An isoleucine on one of the target's helices was the most distinctive residue of this site, a hydrophobic spot beside a lysine and a short loop leading into a strand. The target was an ACT domain-containing protein from a Micrarchaeota archaeon, possibly just one domain, and the binder was a nanobody. All structures and binding outcomes here were computed, never measured in an assay.

Target: MDKVRKEKELVVVSENKVGVLHEISYRLSKAGINIDSIFAYVSDWEAVFRLVTTDHDTARRELIKIPYIKSIDSKEIVVIRMEDKPGSLANLMERLRRLNVDIETTYIIYRDGKYTDVALQPSEISADALLNLLKNNLK

Starting nanobody: EVQLVESGGGLVQTGDSLRLSCAASGSTIDKDPVAWFRQAPGKQRELVARVDGDGDISYADFAKVRFTISRDTAKQTVYLQMSSLRPEDTAVYYCAVMGDERTYWGQGTQVTVSS

Predicted structure:
């Protein structure tokens, strides 16, 4: 049975400049915080970083001290652990489609050849609602 | 629900001082980071100053000497004291409260510095 859980994600928006990711990683390193997953992209004039870390609250407190950070928001996401096989993601996406769940953001945060953990951020419903839907429809 | 209303902007001359105020409702500004940002015509919104939840203050380089951020938790108000104003400080100034789940923004107050 796949495990479904809530996690917290930091959404960090900064000026788009050289060295932002280095500063983020350096500060987290000094605080003893591992980055479990990072997804970074540029939108308009800004750099956006989505982080799952081993200590969400401390990470937020450390990163807000960086002067060129424009916002740093905590988001709840759902993580589902599934078998690391061809077709597992497709099966998950088909279940979400049948449940009429629209996903805003998805990415893989962990793979080890046995299991893969996939992060899901729903667009219209809360993370709690998605968690309950997935728990009630796991088979 | 957090609502923010900036005030204190206006037209001033080079060298003048100006104090911006941001009235916050529906939140506590004693715990959440609070900040001032500005946006000049044709430019990106940029940080001016921020007080984080630990009380540490960050300033943009252009603001380090001339501007001071402060807060009065009893009045739920954030201030930006600006001195030695220059024409390049002309911008819309925005107050922000950086709550855990989202950052809240005010509608802004215009500061215009004439030469």
């Amino acid at each position: 049975m796949d495990k479904v859980r809530k996690e917290k994600e930091l959404v960090v928006v900064s000026e788009n400049k050289v060295g932002v990711l280095h500063e983020i990683s350096y500060r987290l390193s000094k605080a003893g915080i591992n980055i479990d997953s990072i997804f970074a992209y540029v939108s308009d004039w800004e750099a956006v970083f989505r982080l799952v870390t081993t200590d969400h609250d401390t990470a937020r407190r450390e990163l807000i001290k960086i002067p060129y950070i424009k916002s740093i928001d905590s988001k709840e996401i759902v993580v589902i652990r599934m078998e690391d096989k061809p077709g597992s993601l497709a099966n998950l996406m088909e279940r979400l489609r049948r449940l009429n769940v629209d996903i805003e953001t998805t990415y893989i945060i962990y793979r080890d050849g046995k299991y893969t953990d996939v992060a899901l951020q729903p667009s219209e419903i809360s993370a709690d609602a998605l968690l309950n839907l997935l728990k009630n429809n796991l088979k | 629900e957090v609502q923010l209303v900036e005030s204190g902007g206006g037209l001033v001359q080079t060298g003048d001082s100006l104090r911006l105020s941001c009235a916050a409702s529906g939140s506590t500004i004693d715990k959440d980071p609070v900040a001032w940002f500005r946006q000049a015509p044709g430019k990106q919104r940029e940080l001016v100053a921020r007080v984080d939840g630990d009380g540490d203050i960050s300033y943009a380089d252009f603001a380090k000497v001339r501007f001071t951020i402060s807060r009065d938790t009893a009045k739920q108000t954030v201030y930006l004291q600006m001195s030695s104003l220059r024409p390049e400080d002309t911008a819309v100034y925005y107050c922000a409260v950086m709550g855990d789940e989202r950052t809240y923004w005010g509608q802004g107050t215009q500061v215009t510095v004439s030469s």

Numbering runs sequentially along each chain, without an antibody scheme. Initially, the binder's P33, R50, D52 and M98 surrounded that isoleucine, I64. Its CDR2 aspartates 52, 54 and 56 paired with target K65, while CDR3 reached target R60 and the strand carrying S71 to S74. Each candidate was compared with the template, meaning the best design so far.

When R to V at position 50 and R to Y at 102 were introduced into the template, predicted binding declined sharply. In CDR2, R50 had hydrogen-bonded to the backbone of target I64, I66 and I69, which valine cannot do, whereas R102 in CDR3 only grazed target D73. No reliable pose emerged, so blaming position 50 is an inference.

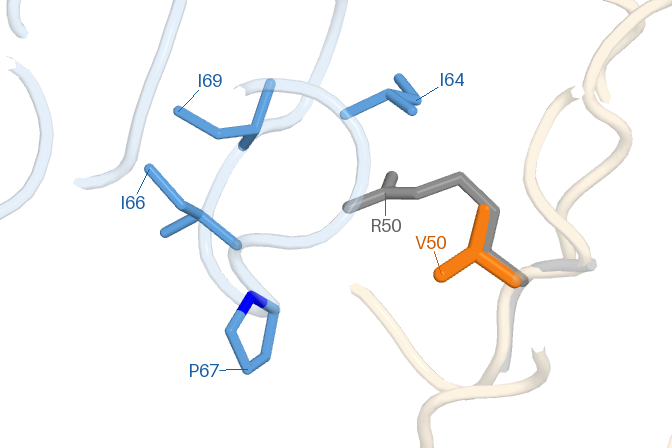
R to V at position 50, overlaid on the earlier pose (old side chain gray, new orange), with target I64, I66, P67 and I69 in blue. Only one of the repeated predictions is pictured each time, with dashes for its possible hydrogen bonds; the description keeps to bonds found in a majority of the models.

The outcome of Y to F at position 59 with D to N at 100 was a gain in predicted binding. Either aromatic at 59 only brushed target P67. Neutral N100 gave up a salt bridge to target R60 but kept the backbone hydrogen bond with S74. These contacts did not explain the gain. Both substitutions entered the template.

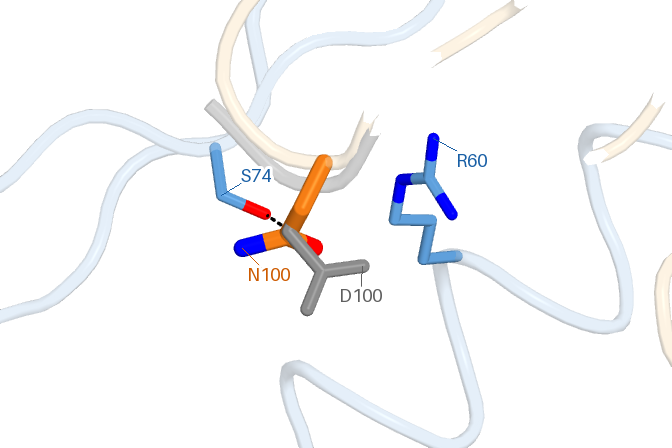
D to N at position 100, with target R60 and S74.

D to S at position 56 with R to H at 102 greatly weakened modelled binding. Serine could not replace D56's salt bridge to target K65, and histidine shortened a side chain that had hardly met target D73. With no dependable pose, the cause stayed unresolved.

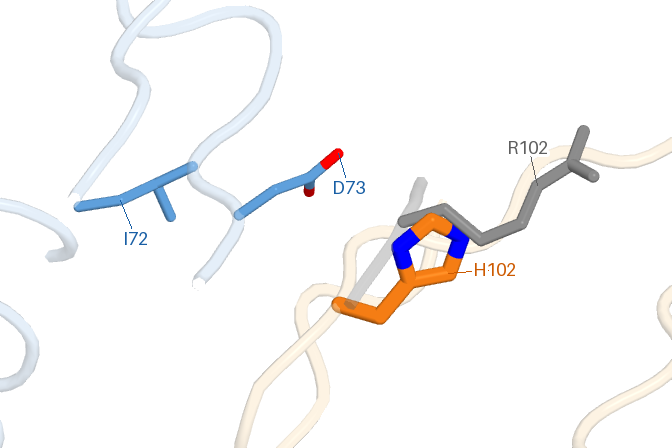
R to H at position 102, with target I72 and D73.

With G to N at position 99 and N back to D at 100, expected affinity fell steeply. These CDR3 residues had made backbone hydrogen bonds to target R60 and S74, respectively. Asparagine may have suited the loop poorly, but the complex was too uncertain to tell.

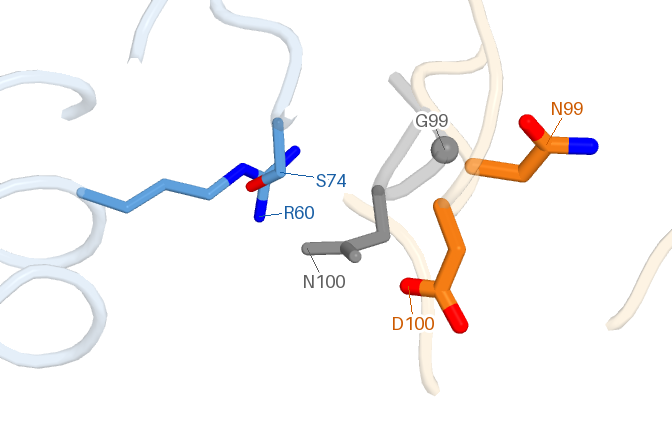
G to N at position 99 and N to D at 100, overlaid on the earlier pose, with target R60 and S74.

D to R at position 52 plus T to I at 103 was expected to weaken the complex severely. No trustworthy pose formed, and either could have been responsible. Arginine put a positive charge where D52 had paired with target K65. Isoleucine lacked the hydroxyl through which T103, resting against target S71, had bonded to D73.

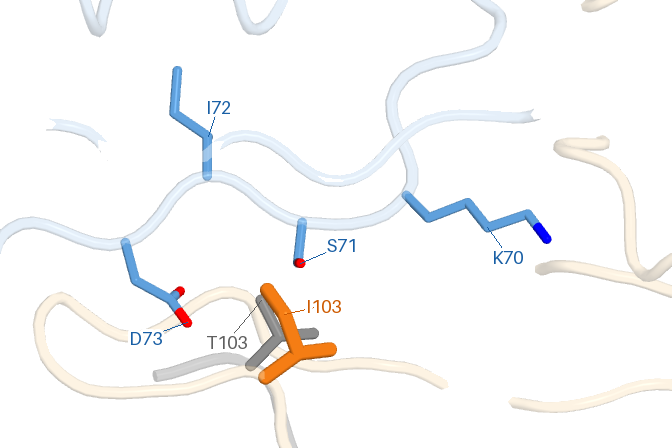
T to I at position 103, overlaid on the earlier pose, with target K70 through D73.

When D to Q at position 52 and R to K at 102 were introduced, the modelled complex was much weaker. Q52 only skimmed target I64 and K65, and the binder's D52, D54, D56 and S58 bonds to K65 all vanished. A new backbone bond from binder E101 to target S74 did not compensate. K102 stayed peripheral, so disruption of CDR2 seemed the likelier cause.

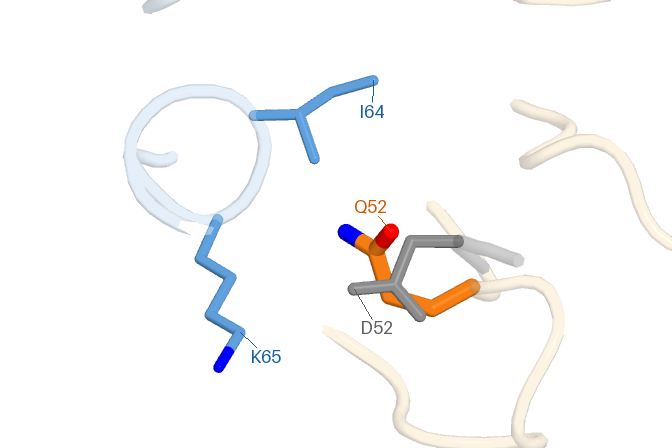
D to Q at position 52, with target I64 and K65.

Putting M to F at position 98 and N to D at 100 into the template lowered predicted binding drastically. M98 had lain against target I64 and S71 and bonded to R60 through its backbone. F98 lay against I64 and K70, with D100's backbone now bonding to R60 instead of S74. Binder E101 and T103 gained bonds to the target strand, but R50 left I64, and D52 and D54 lost K65. The ring may have shifted the binder's seating.

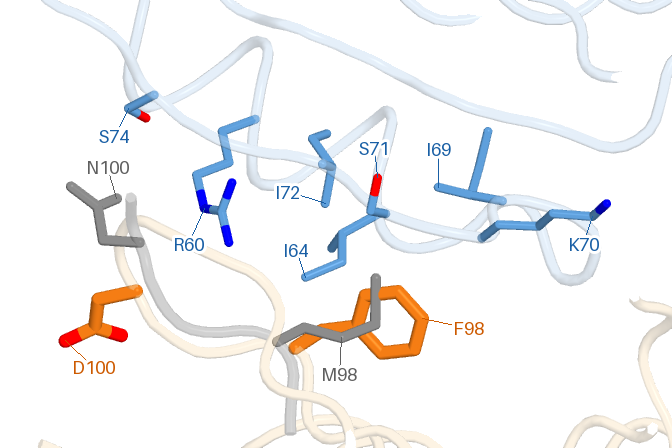
M to F at position 98 and N to D at 100, with target R60, I64, K70, S71 and S74.

The result of S to E at position 58 with M to I at 98 was a large loss of computed binding. Glutamate replaced a small hydroxyl bonded to target K65's backbone, and branched isoleucine replaced flexible methionine against I64. Either might have fitted badly, though no credible pose was available to check.

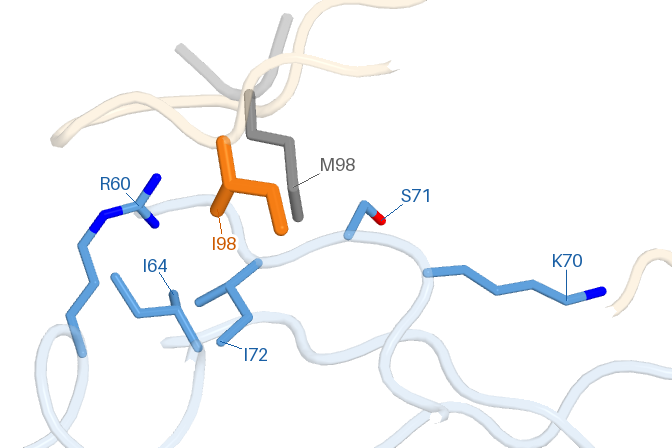
M to I at position 98, with target R60, I64 and K70 through I72.

P to R at position 33 with N to S at 100 badly weakened predicted binding, leaving no convincing pose. In CDR1, P33 had sat against target I64, an unpromising neighbour for a long, charged side chain. Serine could in principle have kept N100's backbone bond to target S74, making position 33 the stronger suspect.

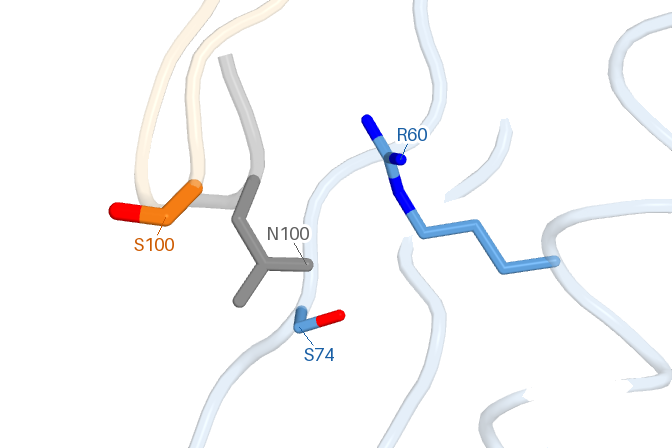
N to S at position 100, overlaid on the earlier pose, with target R60 and S74.

Given R to I at position 50 and D to E at 52, expected affinity dropped heavily, and the binder could not be placed reliably. Glutamate kept the charge facing target K65 but added length. Isoleucine offered no substitute for R50's hydrogen bonds to the target backbone, probably the greater cost.

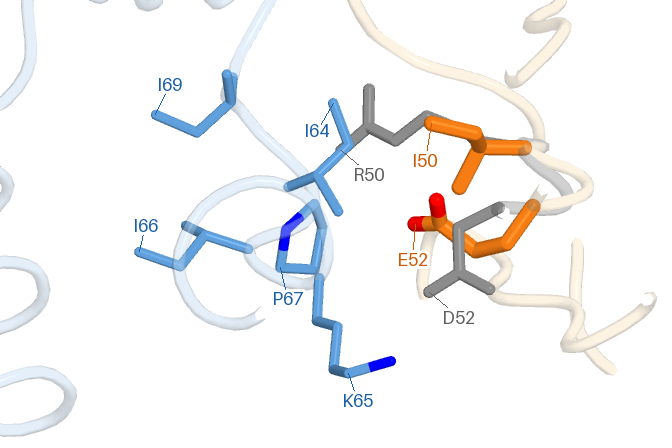
R to I at position 50 and D to E at 52, overlaid on the earlier pose, with target I64 through P67 and I69.

M to Y at position 98 with N to D at 100 was expected to strengthen the complex. Y98 kept methionine's contact with target I64 and, though losing the R60 bond, hydrogen-bonded to K70's backbone. D100 loosened from target S74, while binder E101 and T103 gained bonds to S74 and I72. The binder's D52, D56 and S58 lost their bonds to K65, which were evidently dispensable here. This candidate differed from the phenylalanine one only by a hydroxyl, which presumably anchored the ring. Both substitutions were kept.

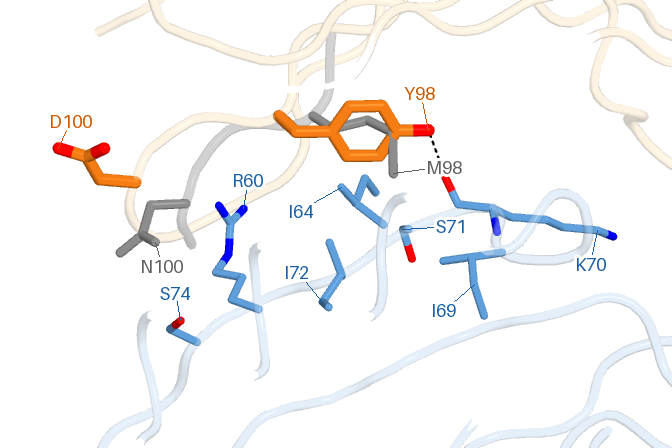
M to Y at position 98 and N to D at 100, with target R60, I64, K70, S71 and S74.

When S to G at position 58 and G to R at 99 were introduced, the predicted complex was far weaker, with no clear pose. S58 by then scarcely reached target K65. G99's backbone had bonded to target R60, so an arginine there may have met charge repulsion.

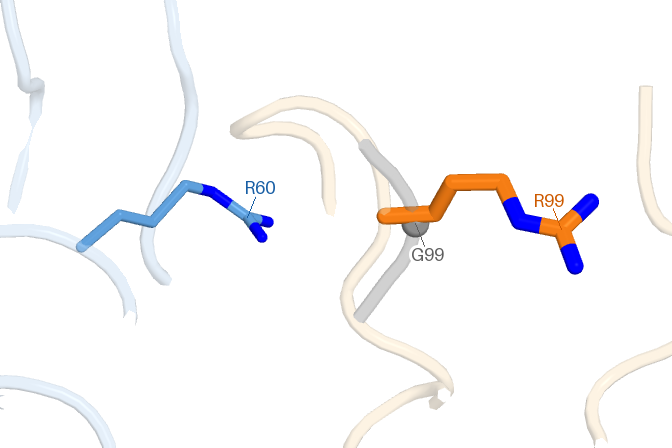
G to R at position 99, overlaid on the earlier pose, with target R60.

With E to Y at position 101 and R to K at 102 in the template, modelled binding held about steady. Y101 kept the backbone bond with target S74 and added packing against it, while K102, like arginine, stayed at the fringe of R60 and D73. Neither substitution was kept.

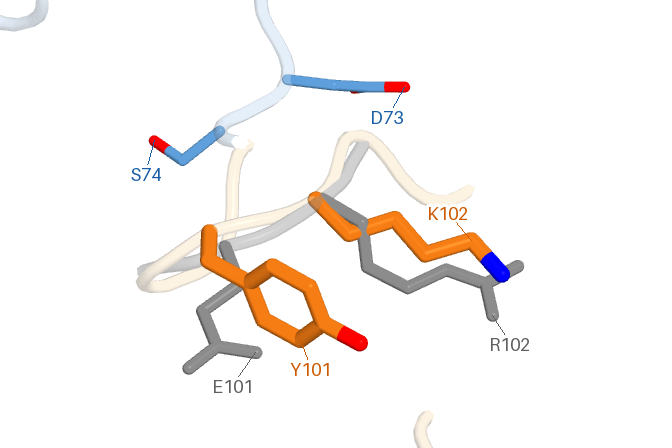
E to Y at position 101 and R to K at 102, with target D73 and S74.

The outcome of S to T at position 58 with G to D at 99 was stronger predicted binding. Where serine had grazed target K65, threonine, with its extra methyl, nestled against P67. D99 kept the backbone bond to target R60, and its charge may have suited that neighbour, although no salt bridge appeared. Neither could be credited alone, and both joined the template.

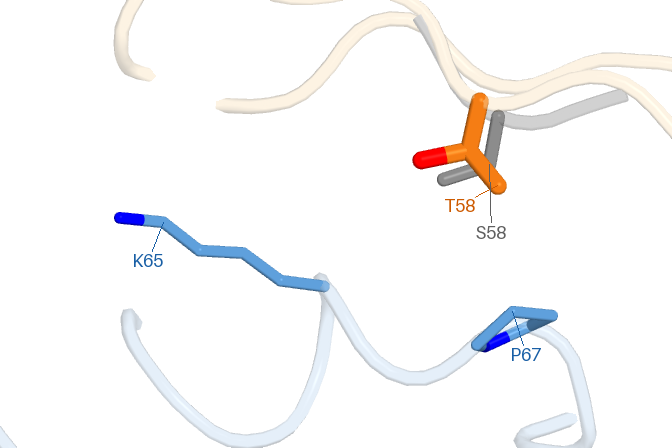
S to T at position 58, with target K65 and P67.

R to T at position 50 with T to S at 103 greatly weakened computed binding and gave no reliable pose. Threonine was probably too short to reproduce R50's bonds to the target backbone. Serine kept the hydroxyl but lost the methyl of T103, which had packed against target S71 and bonded to I72 and D73. The template stood.

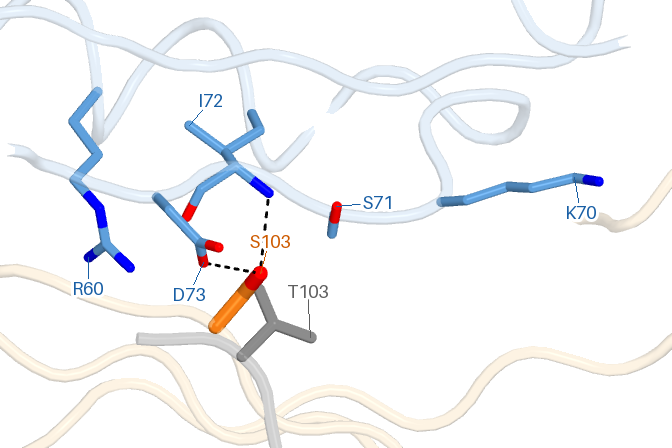
T to S at position 103, with target R60 and K70 through D73.

The best design overall carried T58, F59, Y98 and D99, with position 100 back at its original aspartate. It had a confidently modelled interface and was predicted to bind far better than the start.

Final nanobody: EVQLVESGGGLVQTGDSLRLSCAASGSTIDKDPVAWFRQAPGKQRELVARVDGDGDITFADFAKVRFTISRDTAKQTVYLQMSSLRPEDTAVYYCAVYDDERTYWGQGTQVTVSS

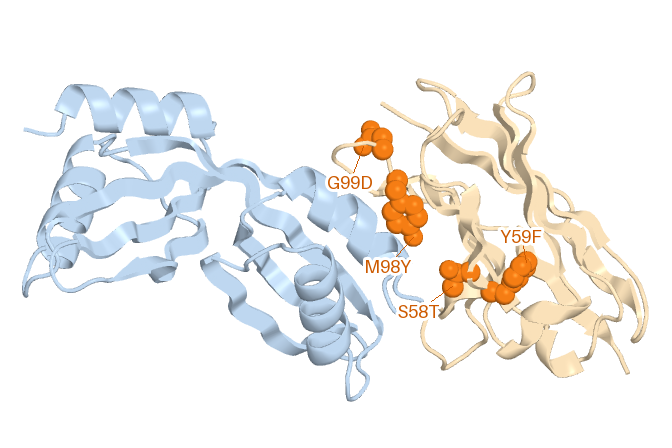
The final complex, with the target pale blue, the binder pale orange and side chains differing from the start as orange spheres.

For this target, the predictions favored covering I64 while hydrogen-bonding to the nearby backbone. In the binder, that meant arginine at 50 for the backbone of target I64, I66 and I69, proline at 33 against I64, and tyrosine at 98 bridging I64 and K70. Threonine suited 103, along target S71 to D73, and 58, beside P67. Aspartates at 52 and 54 faced target K65, though only D54 retained a salt bridge. Binder positions 99 to 101 bonded to target R60 and S74 through their backbones and allowed some side-chain variation. Framework residues F37, Q44, R45 and L47 completed the interface at target K70, W45 and P67.

The predictions argued most clearly against phenylalanine in place of tyrosine at 98. They also disfavored shortening R50, replacing D52 or T103, and putting arginine at 33 or 99, although those warnings rested on paired substitutions whose individual effects were never separated.